The site on this target, a four-helix bundle protein from a Myxococcales bacterium, posed a problem of mixed chemistry. A binder had to cover the aromatic rings of F26, W80 and Y82 while accommodating the charges of R22, R25 and D27, on a surface where helices gave way to loops.

Target sequence: MSLRIQTTALEVISLLRPLMPRLRRFDSSLANQIARSASSVALNIGEGEHSSGGTRRQRYLSAAGSANETCSALKVALAWGYLQRQDCEVLFQRLDHILAVLWKLTRTA

The starting binder was a nanobody: QVQLQESGGGLVQPGGSLRLSCSASGSIKTFQMMGWYRQALGKQRELVANINSKGYTNYIDSVKGRFTISRDNAKNMVYLQMNSLKPEDTAVYFCNAKEAVGSSRYLIDQYWGQGTQVTVSS

Backbone model:
Amino acid sequence: MSLRIQTTALEVISLLRPLMPRLRRFDSSLANQIARSASSVALNIGEGEHSSGGTRRQRYLSAAGSANETCSALKVALAWGYLQRQDCEVLFQRLDHILAVLWKLTRTA
Amino acid sequence: QVQLQESGGGLVQPGGSLRLSCSASGSIKTFQMMGWYRQALGKQRELVANINSKGYTNYIDSVKGRFTISRDNAKNMVYLQMNSLKPEDTAVYFCNAKEAVGSSRYLIDQYWGQGTQVTVSS
Repeated sequence: MSLRIQTTALEVISLLRPLMPRLRRFDSSLANQIARSASSVALNIGEGEHSSGGTRRQRYLSAAGSANETCSALKVALAWGYLQRQDCEVLFQRLDHILAVLWKLTRTA
Repeated sequence: QVQLQESGGGLVQPGGSLRLSCSASGSIKTFQMMGWYRQALGKQRELVANINSKGYTNYIDSVKGRFTISRDNAKNMVYLQMNSLKPEDTAVYFCNAKEAVGSSRYLIDQYWGQGTQVTVSS
């Protein structure tokens, strides 16, 4: 049974794709950071699904770190005016959902 | 200290044109980003257009083809040519400029003008 948040992480990448040309023209370094961190979310979730115990928890914690980095980088883009709030509204909703699920998956008993 | 001064607002009929100007004074020679925002009565301030130091521009969809942003780096000016004005364009228009703090790209100083009223009569 695959995690629904991996599908959500891929949706984040799909939502980013139409924004990337504008981001890259304004700030290619920030654009590359966003692309890398968003991809890392999906990759770490996938690695965690094929792991167990502490290794799985570490993969999910890394995914959460990448999701937080993606959020922070998008906020930087908003502050510079490269993107507007409406460009990011669904992106933040999806990333927040991923973070909430990863928090549940990584809290220990 | 940076100060921004807008001019060029006023009352115009639908279909008319206005040109907004913004002069920047202070120690910064070339801002990394300059732009125009607007705030209609009862609404939140929104981007209209912005332009970076290399001349790359971005416009919101509702003004594409009607508005043109430009800048003169030597004079530290930014302009908004507004053509084919509609009643929906009625708002206070604010000049904005952004610059990095020191060498950091992620610590940003932001400066606003006082605003200039644009009214398109219906």

Residues are numbered sequentially along each chain, not by an antibody scheme. Every structure and outcome here was computed, and nothing was measured in the lab. Each mutant was built from and compared with the reference, meaning the best design up to that point.

## Mutant 1: position 108

The first substitution was I to W at position 108, in CDR3, where isoleucine lay against target A79 and W80. The mutant underperformed badly in silico and had no reliable binding pose. The indole was probably too large for the space.

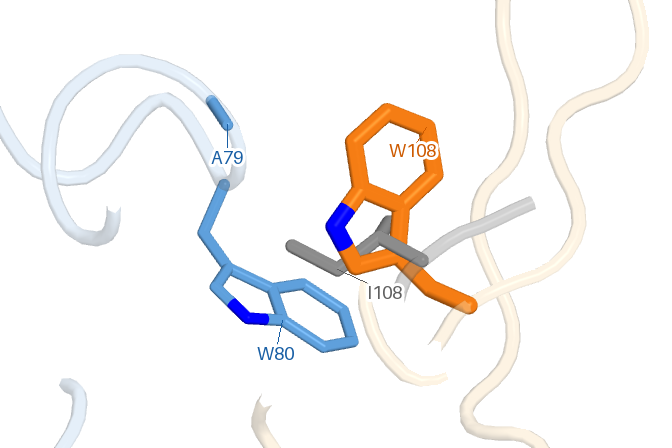
I to W at position 108 beside target A79 and W80, with the old side chain gray, the new one orange and target residues blue. Each close-up shows one of several predicted models, with close polar atoms joined by dashes; the description keeps to bonds found in a majority of the models.

## Mutant 2: positions 28 and 105

I to K at position 28, in CDR1, came with R to P at position 105, in CDR3. I28 had no lasting target contact, whereas R105 formed a salt bridge with target D27 and a backbone hydrogen bond to target W80. Predicted binding was essentially unchanged, and the reference stayed. K28 made no stable contact and P105 only grazed the tryptophan, leaving it unexplained why losing the salt bridge cost so little.

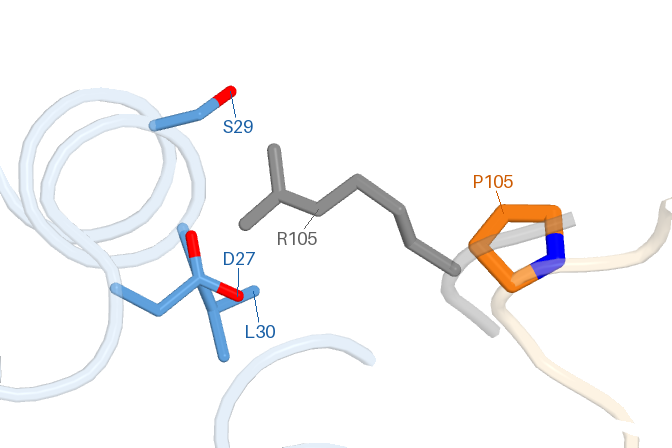
R to P at position 105, with target D27, S29 and L30.

## Mutant 3: position 105

R to A at position 105 replaced the same arginine, the partner of target D27 and W80. This mutant was predicted to bind more weakly, and its placement became uncertain. The missing charge pair may have contributed, although the preceding mutant had managed without it.

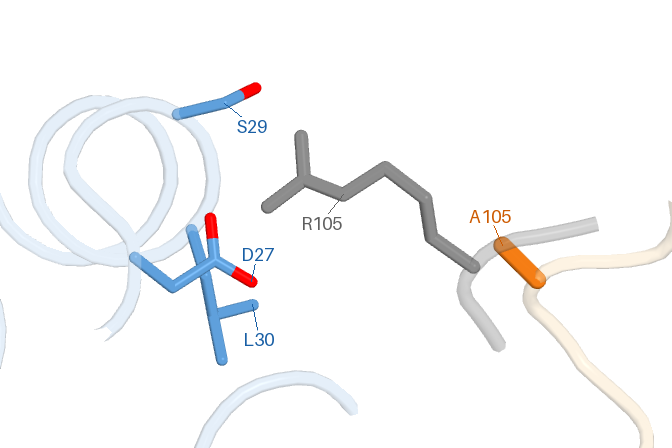
R to A at position 105, near target D27, S29 and L30.

## Mutant 4: position 100

A to V at position 100 enlarged a CDR3 residue resting on target W80. A much weaker binder was expected, and the model found no convincing complex. The alanine apparently sat too close to the ring to allow branching.

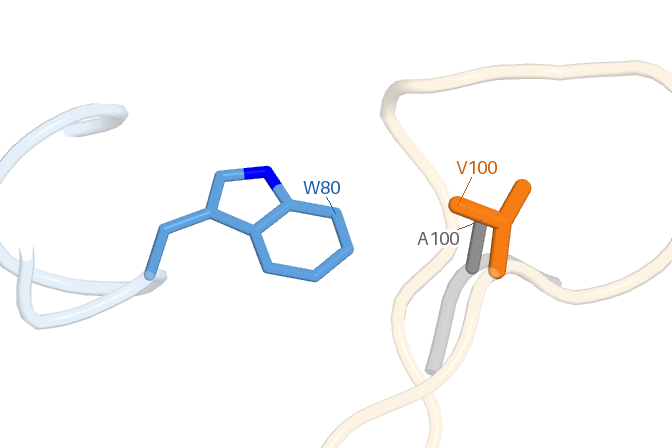
A to V at position 100, next to target W80.

## Mutant 5: position 98

K98, in CDR3, lay along target A79 and W80. With K to Y at position 98, predicted binding was far weaker and no dependable pose emerged. A rigid ring presumably could not follow the path of the slender, flexible lysine, and the charge was gone too.

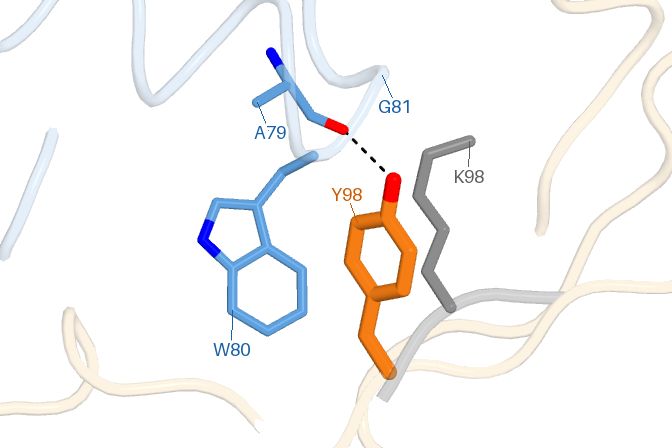
K to Y at position 98, with target A79, W80 and G81.

## Mutant 6: position 32

Q to D at position 32 altered a CDR1 residue that leaned on target W80. The mutant outperformed the starting design in silico and became the reference. D32 touched the same tryptophan, so the contacts did not explain the gain, though the shorter chain or negative charge may have helped.

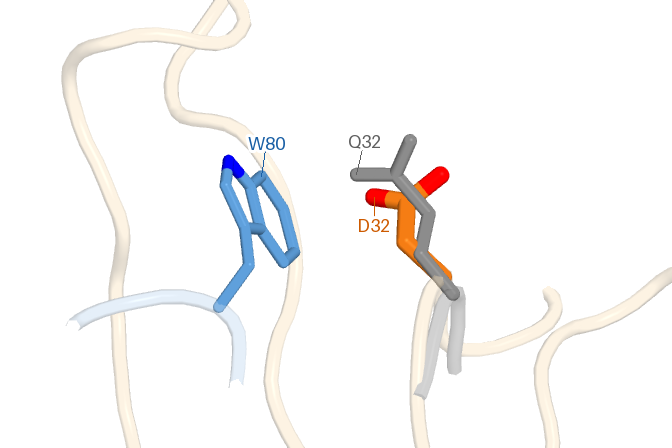
Q to D at position 32, beside target W80.

## Mutant 7: position 32

D to I at position 32 exchanged that aspartate, still against target W80, for a branched hydrocarbon. The result was expected to be a far weaker binder, with no trustworthy pose. Despite its aromatic neighbor, this position seemed to prefer a polar side chain.

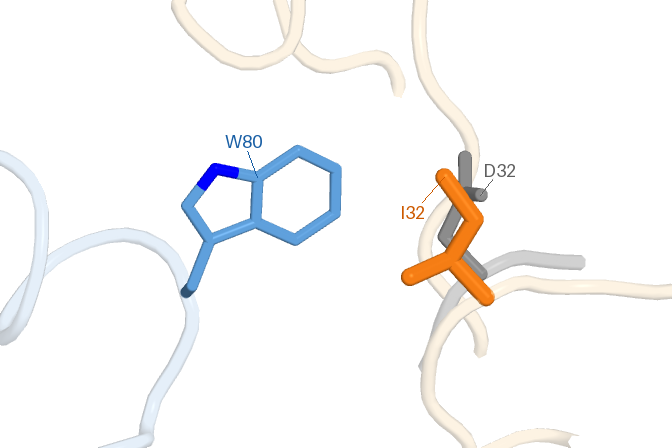
D to I at position 32, beside target W80.

## Mutant 8: positions 32 and 106

D to N at position 32 was combined with Y to K at position 106, in CDR3. D32 touched target W80, while Y106 hydrogen-bonded to target Q33 and covered target V76. The pair underperformed in silico. N32 kept its contact, but K106 only brushed the tyrosine's partners. Losing the ring, the acidic charge or both could have been responsible.

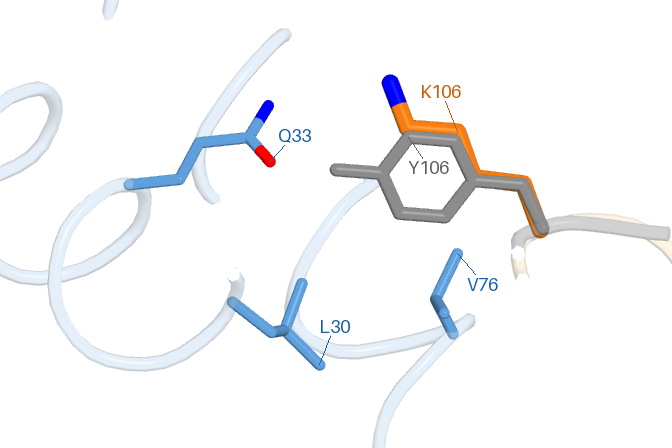
Y to K at position 106, with target L30, Q33 and V76.

## Mutant 9: position 50

N to D at position 50 changed a CDR2 residue that hydrogen-bonded to the backbone of target G81. The mutant was predicted to bind much more weakly and could not be placed with confidence. Aspartate matches asparagine in size but lacks its side-chain hydrogen donor, which a backbone carbonyl would need.

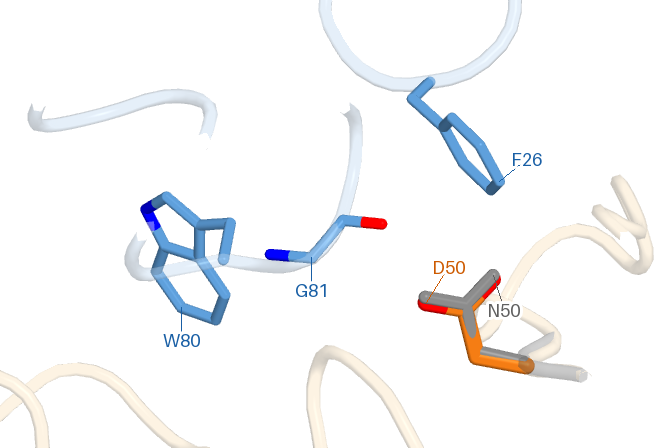
N to D at position 50, overlaid on the earlier design's pose, with target F26, W80 and G81.

## Mutant 10: positions 50 and 58

Two CDR2 substitutions came together, N to M at position 50 and N to D at position 58. N50 bonded to the target G81 backbone, and N58 hydrogen-bonded to target R22 while lying against it and target F26. In silico, the mutant underperformed by a wide margin, with no credible pose. Methionine could not have supplied the G81 bond either, but the two effects could not be separated.

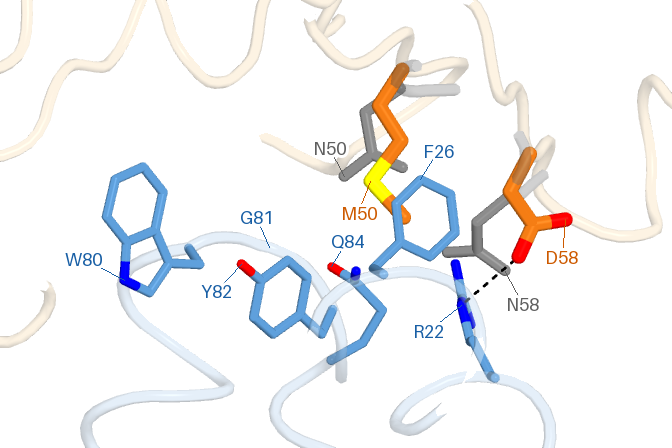
N to M at position 50 and N to D at position 58, with target R22, F26, W80, G81, Y82 and Q84.

## Mutant 11: position 98

K to V at position 98 shortened a side chain that rested on target W80 in this reference. Much weaker binding was predicted, and the pose was unreliable. Since both a ring and a small branched residue fared poorly, lysine's reach, flexibility or charge probably mattered.

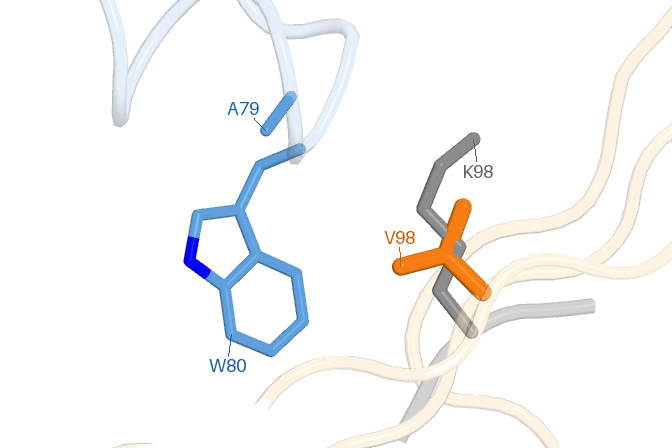
K to V at position 98, near target A79 and W80.

## Mutant 12: position 108

I to V at position 108 trimmed one carbon from the residue touching target A79 and W80. This mutant was predicted to bind more tightly and became the reference, retaining D32. V108 still met the tryptophan, though A79 dropped from its contacts in this model. Together with the result for W108, this suggested a cramped spot suited to a compact hydrophobic group.

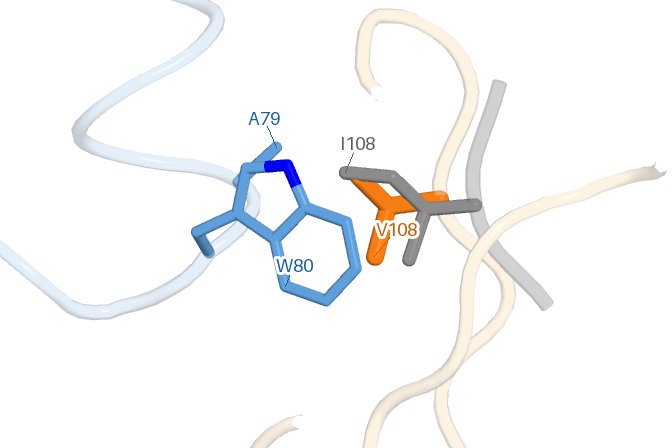
I to V at position 108, with target A79 and W80.

## Mutant 13: position 99

E to Q at position 99 neutralized a CDR3 residue that only skimmed target W80. A weaker binder was expected. Q99 made the same marginal contact, so the interface offered no explanation, but the charge may have supported the loop's shape.

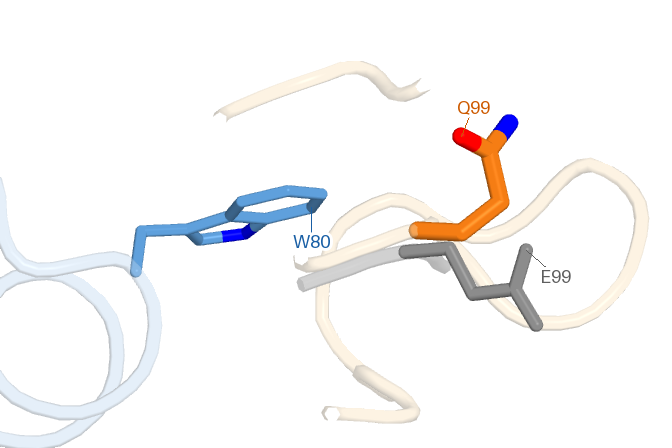
E to Q at position 99, near target W80.

## Mutant 14: position 100

A to F at position 100 put a ring where alanine met target W80. The mutant underperformed severely in silico, and no well-defined complex formed. As with valine, crowding was the likely cause, outweighing any opportunity for aromatic stacking.

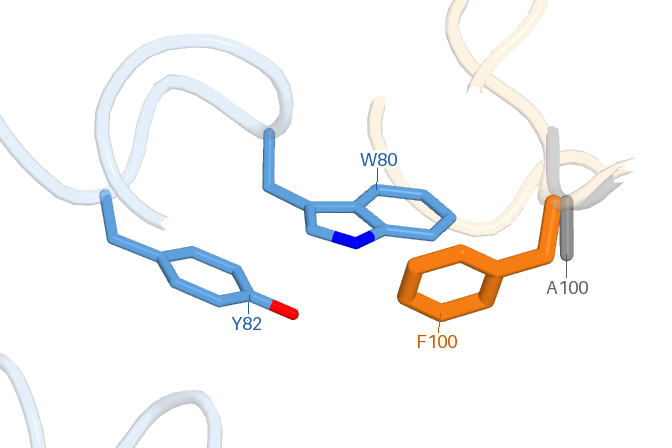
A to F at position 100, overlaid on the earlier design's pose, with target W80 and Y82.

## Mutant 15: position 105

R to P at position 105 was now tried alone. Besides its salt bridge to target D27 and backbone bond to target W80, the arginine here lay against W80 and hydrogen-bonded to target Y82. Predicted binding was far weaker, without a dependable pose. Proline lacks both the charge and a backbone NH, yet mutant 2 had tolerated it. The arginine's wider network in this reference, or the absence of K28, might account for the difference.

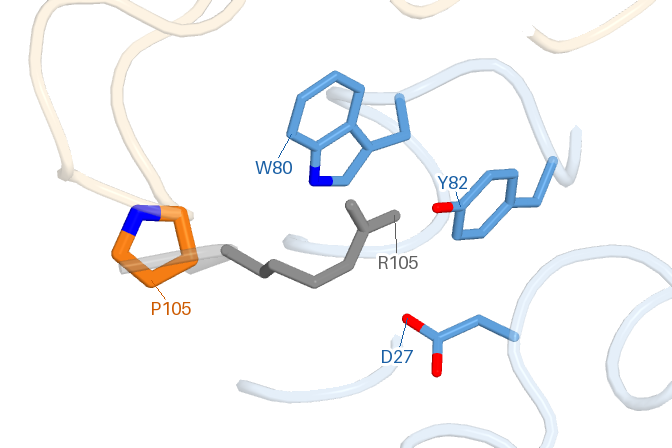
R to P at position 105, with target D27, W80 and Y82.

## Mutant 16: positions 105 and 106

R to K at position 105 accompanied Y to F at position 106. R105 engaged target D27, W80 and Y82, and Y106 contacted target Q33 and V76. The mutant was expected to be a weaker binder. K105 preserved the salt bridge and backbone bond but lost the W80 packing and Y82 bond. F106 stayed on V76 but had no hydroxyl for Q33. Either set of losses could have mattered.

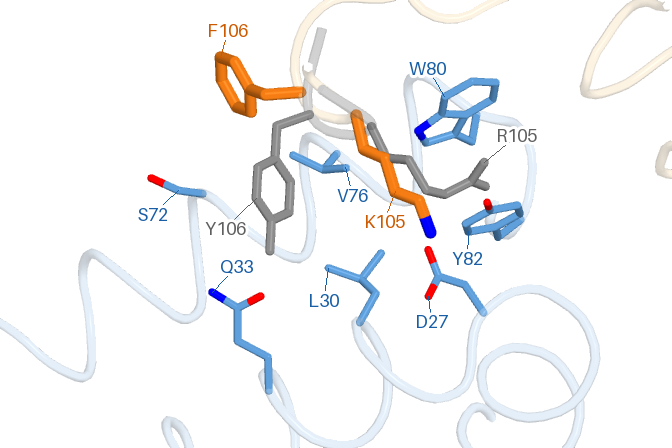
R to K at position 105 and Y to F at position 106, with target D27, Q33, V76, W80 and Y82.

## Mutant 17: positions 32 and 107

D to E at position 32 was paired with L to K at position 107, in CDR3. D32 touched target W80, while L107 had no consistent target partner. The pair outperformed the reference in silico and replaced it, retaining V108. E32 remained on the tryptophan and K107 gained no lasting contact, so the gain had no evident structural cause and could not be assigned to either substitution.

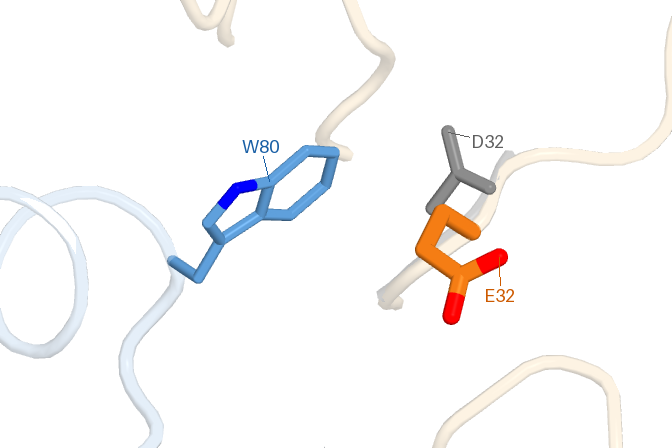
D to E at position 32, beside target W80.

## Mutant 18: position 28

I to K at position 28 was tested alone, at a residue with no persistent target contact. The mutant was predicted to bind about as tightly as the reference, which was kept. K28 also found no partner, consistent with a position outside the interface.

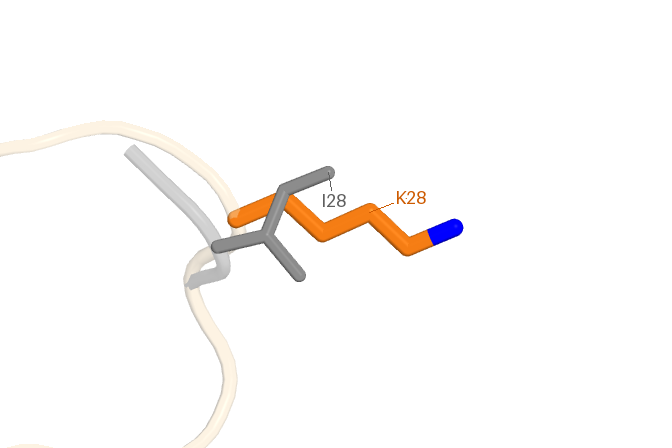
I to K at position 28, with no target residue close enough to be drawn.

## What the predictions favored

The best design was mutant 17, carrying E32, K107 and V108. It was predicted to bind far more tightly than the starting nanobody, although its modelled interface was only moderately certain.

Final sequence: QVQLQESGGGLVQPGGSLRLSCSASGSIKTFEMMGWYRQALGKQRELVANINSKGYTNYIDSVKGRFTISRDNAKNMVYLQMNSLKPEDTAVYFCNAKEAVGSSRYKVDQYWGQGTQVTVSS

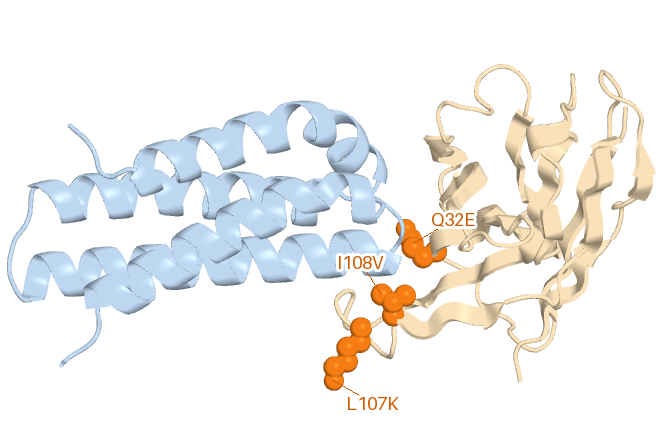
The final complex, with the target pale blue, the binder pale orange and side chains that differ from the start as orange spheres.

Target W80 was the hub, touched by binder E32, K98, A100, R105 and V108. Around it, the predictions favored an acidic residue at 32, alanine at 100, compact valine at 108 and lysine at 98, which in the final model also hydrogen-bonded to the target A79 backbone. They favored keeping binder N50 for the target G81 backbone, R105 for target D27 and Y82, and E99 despite its slight contact.

Binder Y106 on target V76 and N58 on target R22 and F26 were changed only in pairs, so the case for keeping them was less direct. Binder M33, N52 and Y56 on target F26, and framework L47 on target Q84, went untested.

The predictions argued against added bulk at binder positions 100 and 108, isoleucine at 32, and replacing K98 or N50. Removing the charge at 105 was risky, though tolerated once. Overall, they favored a close fit around target W80 with the neighboring polar contacts intact.